# Nanobody edits against a DUF1653 protein

The target was a DUF1653 domain-containing protein from Microbacteriaceae, possibly one domain of a longer chain.

Target sequence: MAVDEGRPVVGESPDEVEPGVYEHFRGARYEVIGVGRHSETEEWHVFYRQLYGDGGLWVRPLSMFVEPVVRDGYAGPRFRRVE

Starting nanobody, the first baseline: QVQLVETGGGLVQAGGSLRLSCAASGRTSIISTMAWFRQAPGTEREFVALITRSGGAAYADSVKGRFVISRDNDKNMAYLQMNSLKSEDTAIYYCGATGKYYTGNLFSKSAYAYWGQGTQVTVSS

Predicted complex (target, then binder):
């Protein structure tokens, strides 16, 4: 459980990632459809659609989706909500 | 339910080195990014270095090339190797950790839900 203040601890809820349009740090855009739990492991995953090319549908562990990137002068979220 | 404990602080001559350690205990599976911040008397806590779960690291400009952050995920440890220390590095150094799903600005102290009590680093001339 989080800090003893009796309120939600920042960064602990899957609700940190809301449906919407996200931009990958390299510029490509995706539509997050929602989050769900893997039925076997119970780990949260994010479901998203490419907004380029063939429009593929993807799934990724939520913790990996939100993990920051430090690369080529960039230090920030891998996927940044733009809409 | 996460405890962070810093060790390794102390008094050191300018130009010297120290290595800080941060041990995480409790429900460590709920944390992601670990970071070091520092606070000198009369100032706000300022960012020093961060390291992601996958090992990506970023540094404040004032410490680039002198400090190296690392982590051991199996032991739930983060480390700050501090070389070429200067008097302006004197501060209390705090270890912080984000919640598992945090997506905001990692250079801000508000990103870090868990904090240690700090360890003093004093650099004398």
């Amino acid at each position: 459980m989080a800090v003893d203040e009796g309120r939600p601890v920042v960064g602990e809820s899957p609700d940190e990632v809301e449906p919407g349009v996200y931009e990958h740090f390299r510029g490509a855009r995706y539509e997050v459809i929602g989050v769900g739990r893997h039925s076997e492991t119970e780990e949260w995953h994010v479901f998203y659609r490419q907004l380029y090319g063939d429009g593929g549908l993807w799934v990724r562990p939520l913790s990996m989706f939100v993990e920051p990137v430090v690369r080529d002068g960039y230090a920030g979220p891998r996927f940044r909500r733009v809409e | 339910q996460v405890q962070l404990v810093e060790t390794g602080g102390g008094l050191v001559q300018a130009g010297g080195s120290l290595r800080l350690s941060c041990a995480a205990s409790g429900r460590t599976s709920i944390i992601s990014t670990m970071a070091w911040f520092r606070q000198a008397p009369g100032t706000e806590r300022e960012f020093v270095a961060l390291i992601t779960r996958s090992g990506g690291a970023a540094y404040a400009d004032s410490v680039k090339g002198r400090f190296v952050i690392s982590r051991d995920n199996d032991k739930n440890m983060a480390y700050l190797q501090m070389n070429s220390l200067k008097s302006e590095d004197t501060a209390i150094y705090y270890c912080g950790a984000t919640g598992k799903y945090y997506t905001g600005n990692l250079f801000s102290k508000s990103a870090y839900a868990y904090w240690g009590q700090g360890t003093q680093v004093t650099v004398s001339s």

The site included the target's Val10 to Glu16 stretch, a helix bearing Leu62 and Val66, and strand residues such as Pro68 and Ala75. Numbering ran sequentially along each chain, with no antibody scheme, and all edits were to the binder. Every structure and binding effect below was computed, not measured.

## 1. Positions 58 and 101

This candidate had valine in place of Ala58, which grazed target Val70 and Ala75, and histidine in place of Tyr101, which lay against target Glu12, Pro14 and Leu62, among others. The predicted outcome for binding was a steep decline. No reliable pose emerged. Histidine's smaller, more polar ring may have covered that surface poorly, though neither edit was isolated.

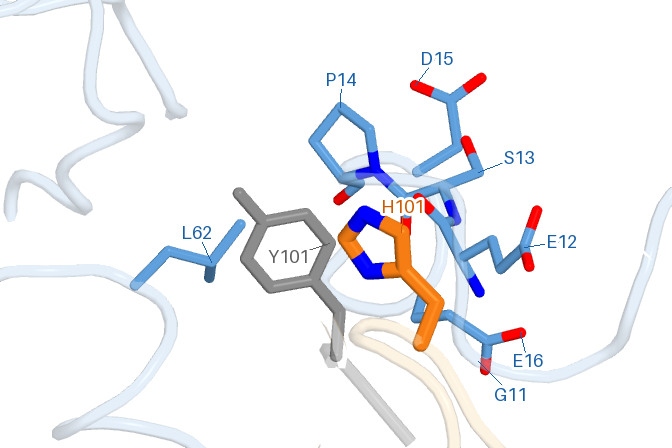
Histidine (orange) in place of Tyr101 (gray), overlaid on the baseline pose by target Glu12, Pro14 and Leu62 (blue). Here and below, any dashes link polar atoms that lie close in one sampled model; the description keeps to bonds found in a majority of the models.

## 2. Positions 27 and 52

Valine went in place of Arg27, which had no lasting contact, and phenylalanine in place of Thr52, which rested on target Pro68. The computed verdict for binding was severe impairment. The binder found no convincing pose, perhaps because the ring was too bulky at 52, though losing the arginine could also have mattered.

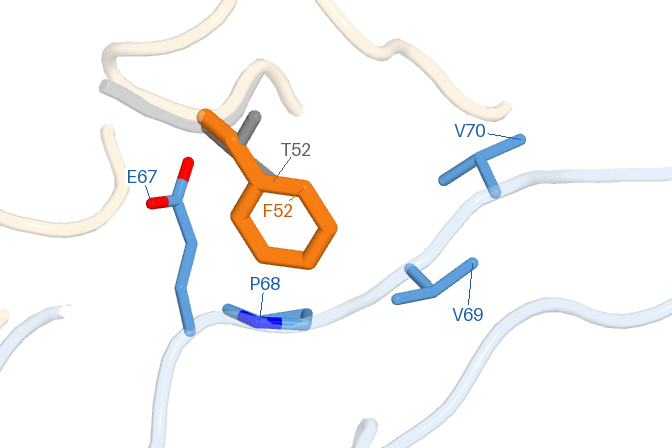
Phenylalanine in place of Thr52, overlaid on the baseline pose by target Pro68 and Val70.

## 3. Positions 53, 102 and 105

The edits were proline in place of Arg53, asparagine in place of Tyr102 and leucine in place of Asn105. Only Tyr102 had held a steady contact, with target Val10. With these in place, predicted binding was stronger, and this became the baseline.

Leu105 settled against target Tyr74 and Arg80, while Pro53 and Asn102 made only glancing contacts. Binder Ala113 took over Val10, and Ser54 lost its hydrogen bond to target Glu67. The leucine's new hydrophobic contact plausibly helped, but credit belonged to the set.

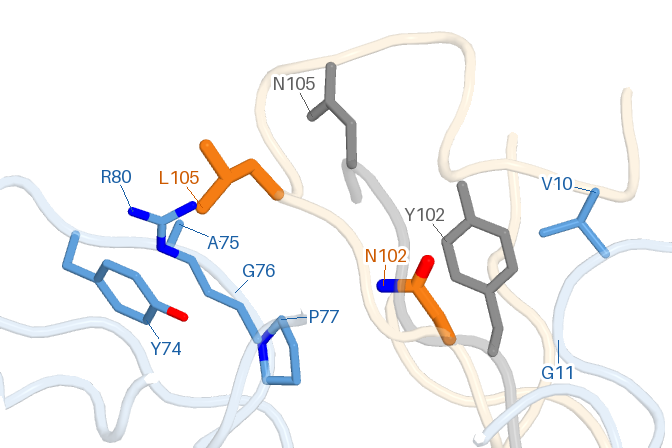
Asparagine in place of Tyr102 and leucine in place of Asn105, with target Val10, Tyr74 and Arg80.

## 4. Position 100

Threonine went in place of Lys100, whose backbone hydrogen-bonded to that of target Gly11. Carrying it, the binder was predicted to bind like the baseline, which stayed. The bond survived, presumably because it did not need lysine's side chain.

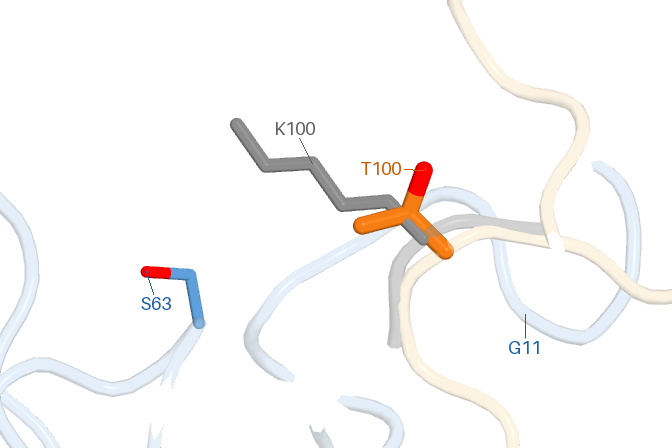
Threonine in place of Lys100, with target Gly11 and Ser63.

## 5. Positions 33, 106 and 107

This candidate had serine in place of Thr33, tryptophan in place of Leu106 and leucine in place of Phe107. Thr33 had brushed target Pro68, Leu106 had touched Ala75 and Gly76 with a backbone hydrogen bond to Ala75, and Phe107 had rested on Ala75. Seemingly, its modelled affinity was far lower than the baseline's.

Ser33 lost contact, Trp106 added target Pro68 and Pro77, and Leu107 kept Ala75. These contacts did not explain the drop.

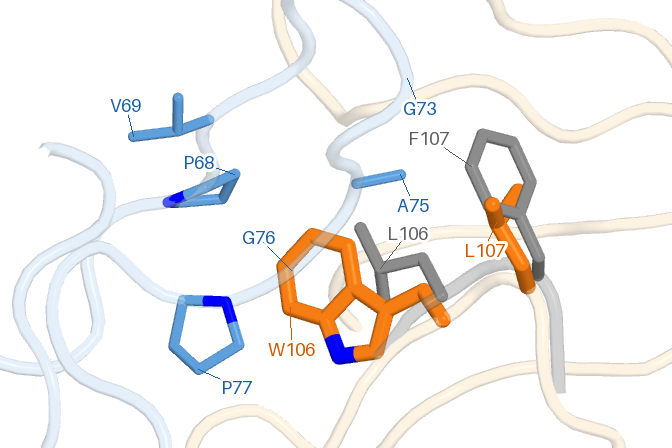
Tryptophan in place of Leu106 and leucine in place of Phe107, with target Pro68, Ala75 and Pro77.

## 6. Positions 52 and 107

Isoleucine went in place of Thr52, which sat on target Pro68, and tyrosine in place of Phe107, which sat on target Ala75. Here the edits raised predicted binding, and both entered the baseline.

Ile52 spread across target Pro68, Val69 and Val70, a nonpolar strip suited to a branched hydrocarbon. Tyr107 lay along target Gly73 to Ala75 and hydrogen-bonded to the Gly73 backbone, presumably through its hydroxyl. Binder Leu50 also reached Ala75. Either edit may have contributed.

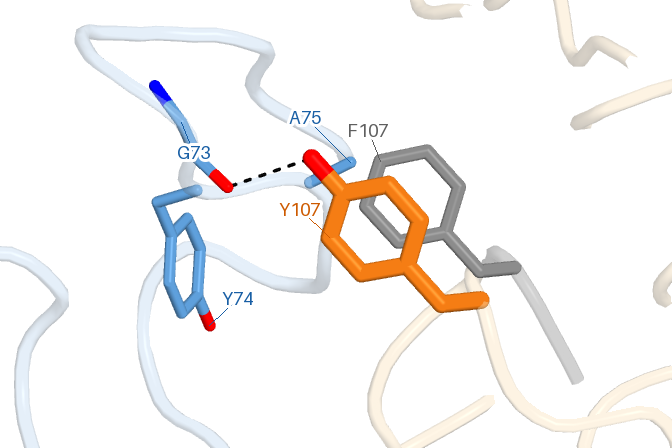
Tyrosine in place of Phe107, with target Gly73, Tyr74 and Ala75.

## 7. Positions 101 and 106

Asparagine went in place of both Tyr101, which covered target Gly11 to Pro14 and Leu62, and Leu106, which touched target Ala75 and Gly76. The predicted outcome for binding was a sharp decline. No dependable pose remained. Small polar amides probably could not replace the nonpolar packing at one or both positions.

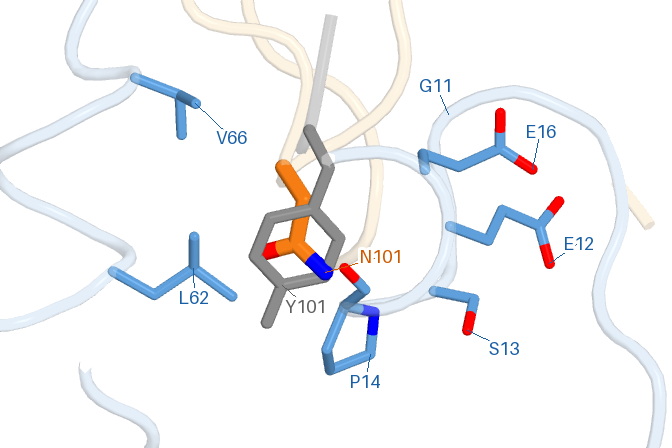
Asparagine in place of Tyr101, overlaid on the baseline pose by target Gly11, Pro14 and Leu62.

## 8. Positions 52 and 107

The edits were leucine in place of Ile52, which spanned target Pro68 to Val70, and phenylalanine in place of Tyr107, which bonded to target Gly73. The computed verdict for binding was impairment.

Leu52 kept the same partners, but Phe107 retained only target Ala75, and binder Thr103 lost target Tyr22 and Arg81. The missing hydroxyl was the likelier cause, though leucine's different branching could have contributed.

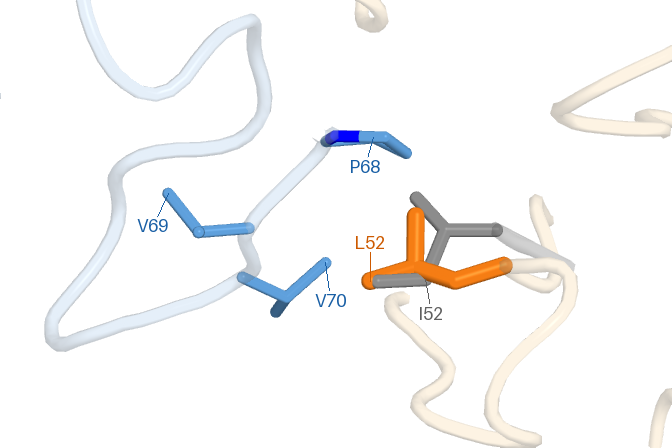
Leucine in place of Ile52, with target Pro68, Val69 and Val70.

## 9. Position 56

Alanine went in place of Gly56, which skimmed target Val70. With it in place, predicted binding was about the same, and the baseline stayed. The added methyl met Val70, apparently to little effect.

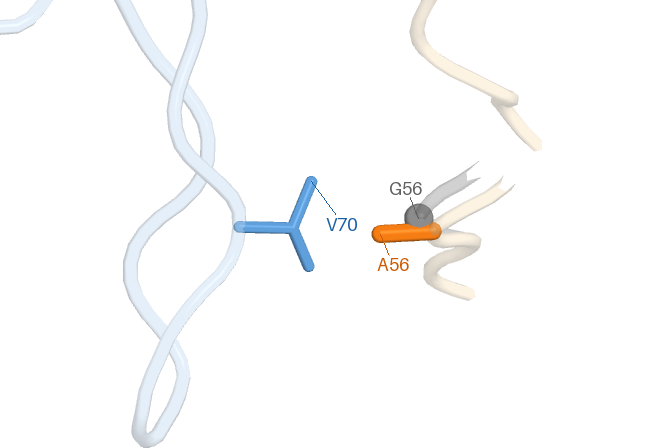
Alanine in place of Gly56, with target Val70.

## 10. Position 56

Asparagine went in place of the same Gly56 beside target Val70. Carrying it, the binder was expected to bind like the baseline, which again stayed. Asn56 leaned on Val70, while binder Arg27 lost a salt bridge to target Glu12. Polar and nonpolar edits faring alike suggested a tolerant, peripheral position.

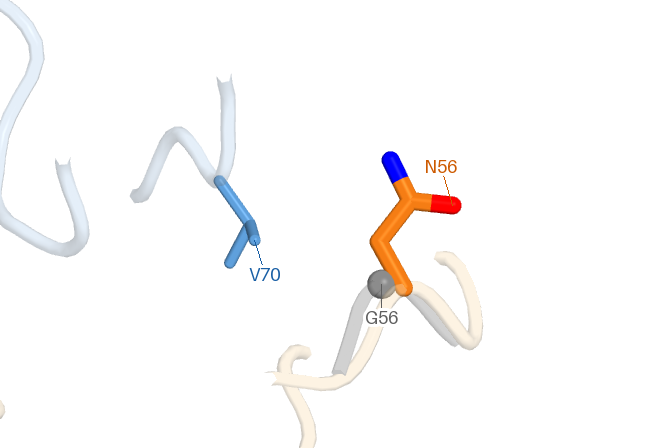
Asparagine in place of Gly56, with target Val70.

## 11. Position 106

This candidate had only asparagine in place of Leu106, which lay on target Ala75 and Gly76. Seemingly, its computed affinity was far below the baseline's. No credible pose formed, probably because this nonpolar patch offered an amide little to bond with. This edit alone could thus account for candidate 7, leaving the role of binder Tyr101 unresolved.

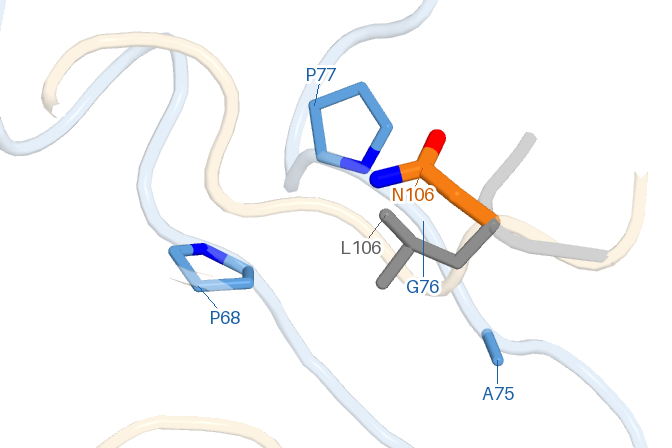
Asparagine in place of Leu106, overlaid on the baseline pose by target Pro68, Ala75 and Pro77.

## 12. Positions 32, 100 and 102

The edits were methionine in place of Ser32, leucine in place of Lys100 and isoleucine in place of Asn102. Ser32 had grazed target Pro68, Lys100 had bonded to Gly11, and Asn102 had brushed Val66 and Pro77. Here the edits greatly lowered predicted binding.

All three new side chains found contacts around target Val66 and Pro68, but the binder moved, and positions 100 and 101 lost their backbone bonds to target Gly11. The added hydrophobic bulk may have displaced the loop.

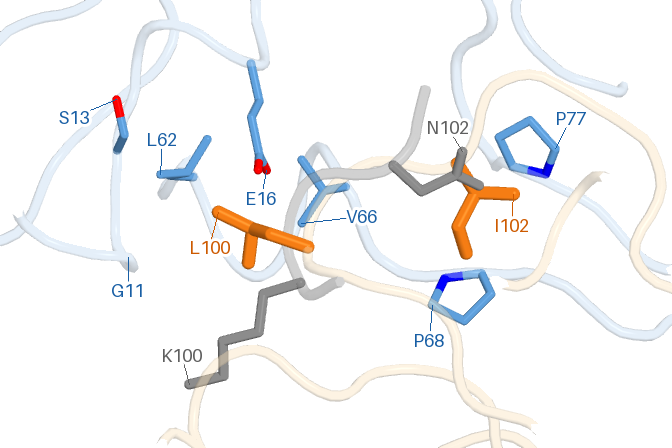
Leucine in place of Lys100 and isoleucine in place of Asn102, with target Gly11, Val66 and Pro68.

## 13. Position 113

Serine went in place of Ala113, which touched target Val10. The predicted outcome for binding was essentially no change, so the baseline stayed. Serine, similarly small, kept that contact. Binder Tyr114 lost its hydrogen bond to target Glu12, apparently at little cost.

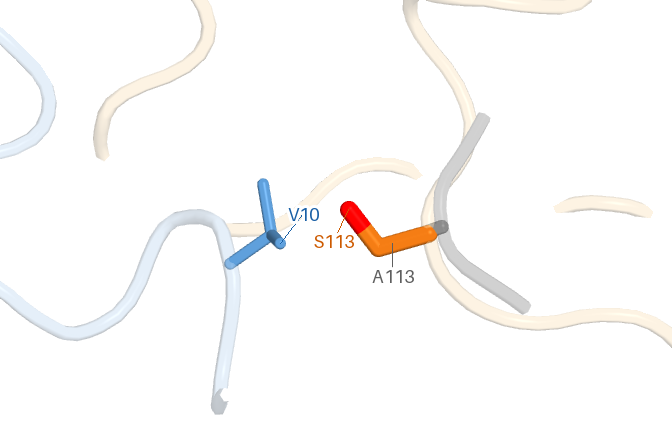
Serine in place of Ala113, with target Val10.

## 14. Position 106

Phenylalanine went in place of Leu106, which rested on target Ala75 and Gly76. The computed verdict for binding was improvement, making this the baseline.

Phe106 kept those contacts and the backbone bond to Ala75, and added target Pro68 and Pro77. Binder Pro53 also settled on Pro68. Aromatic rings pack well against prolines, which likely explained the gain. Tryptophan had reached the same residues in candidate 5, so its size or the accompanying edits may have caused that drop.

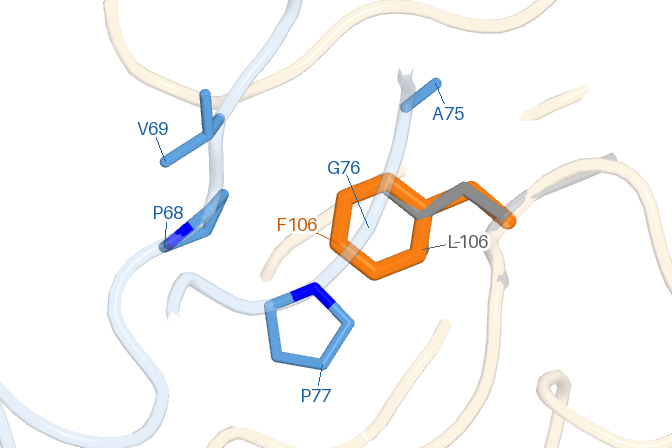
Phenylalanine in place of Leu106, with target Pro68, Ala75 and Pro77.

## 15. Positions 30, 57 and 106

This candidate had aspartate in place of Ile30, valine in place of Ala57 and leucine in place of Phe106. Ile30 had touched target Glu12, Ala57 had skimmed Val70, and Phe106 had bridged Pro68 and Pro77. With these in place, predicted binding was weaker.

Asp30 put a negative charge beside target Glu12, Val57 still only skimmed Val70, and Leu106 reached neither proline. Undoing the previous gain probably hurt, and charge repulsion may have added to it.

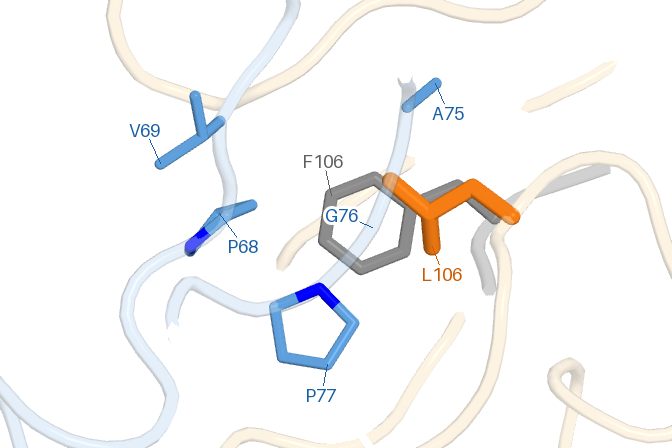
Leucine in place of Phe106, with target Pro68, Ala75 and Pro77.

## 16. Position 32

Leucine went in place of Ser32, which lightly touched target Pro68. Carrying it, the binder was predicted to bind far worse than the baseline. Leu32 pressed on Pro68, but the pose moved, pulling binder Ile30 off target Glu12 and Tyr101 off Ser13 and Pro14. Methionine here had also accompanied a shift, suggesting little room for bulk.

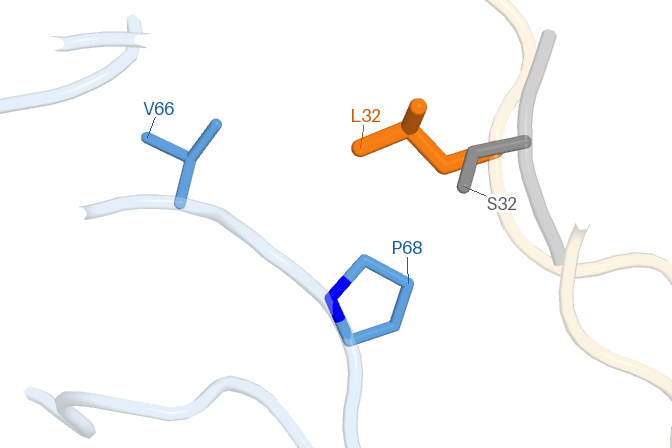
Leucine in place of Ser32, with target Val66 and Pro68.

## The best design and what the target wanted

Candidate 14 was best overall, with a confidently modelled interface and predicted binding far stronger than the start's. It carried the edits Ile52, Pro53, Asn102, Leu105, Phe106 and Tyr107.

Final sequence: QVQLVETGGGLVQAGGSLRLSCAASGRTSIISTMAWFRQAPGTEREFVALIIPSGGAAYADSVKGRFVISRDNDKNMAYLQMNSLKSEDTAIYYCGATGKYNTGLFYSKSAYAYWGQGTQVTVSS

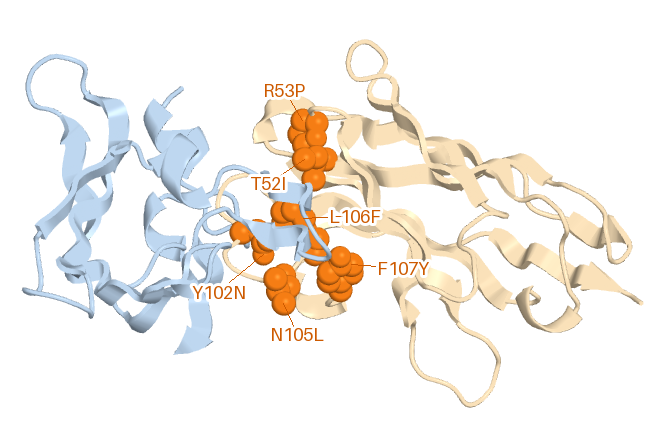
The final complex, with the target pale blue, the binder pale orange and side chains changed from the start as orange spheres.

The predictions favored fitted hydrophobic packing around backbone hydrogen bonds. The clearest preference was for phenylalanine at binder position 106, against target Pro68 and Pro77. With less certain individual credit, they favored isoleucine at 52 on target Pro68 to Val70, leucine at 105 on Tyr74 and Arg80, and tyrosine at 107 bonding to Gly73. Binder Tyr101 covered target Glu12 to Pro14 and Leu62, while the backbones of binder positions 100 and 101 held target Gly11, and that of Thr103 held target Arg81.

Binder positions 56, 100 and 113 tolerated the single edits tried. The predictions disfavored asparagine at 106 and bulk at 32 and, more tentatively, a ring at 52, negative charge at 30 and replacing Tyr101.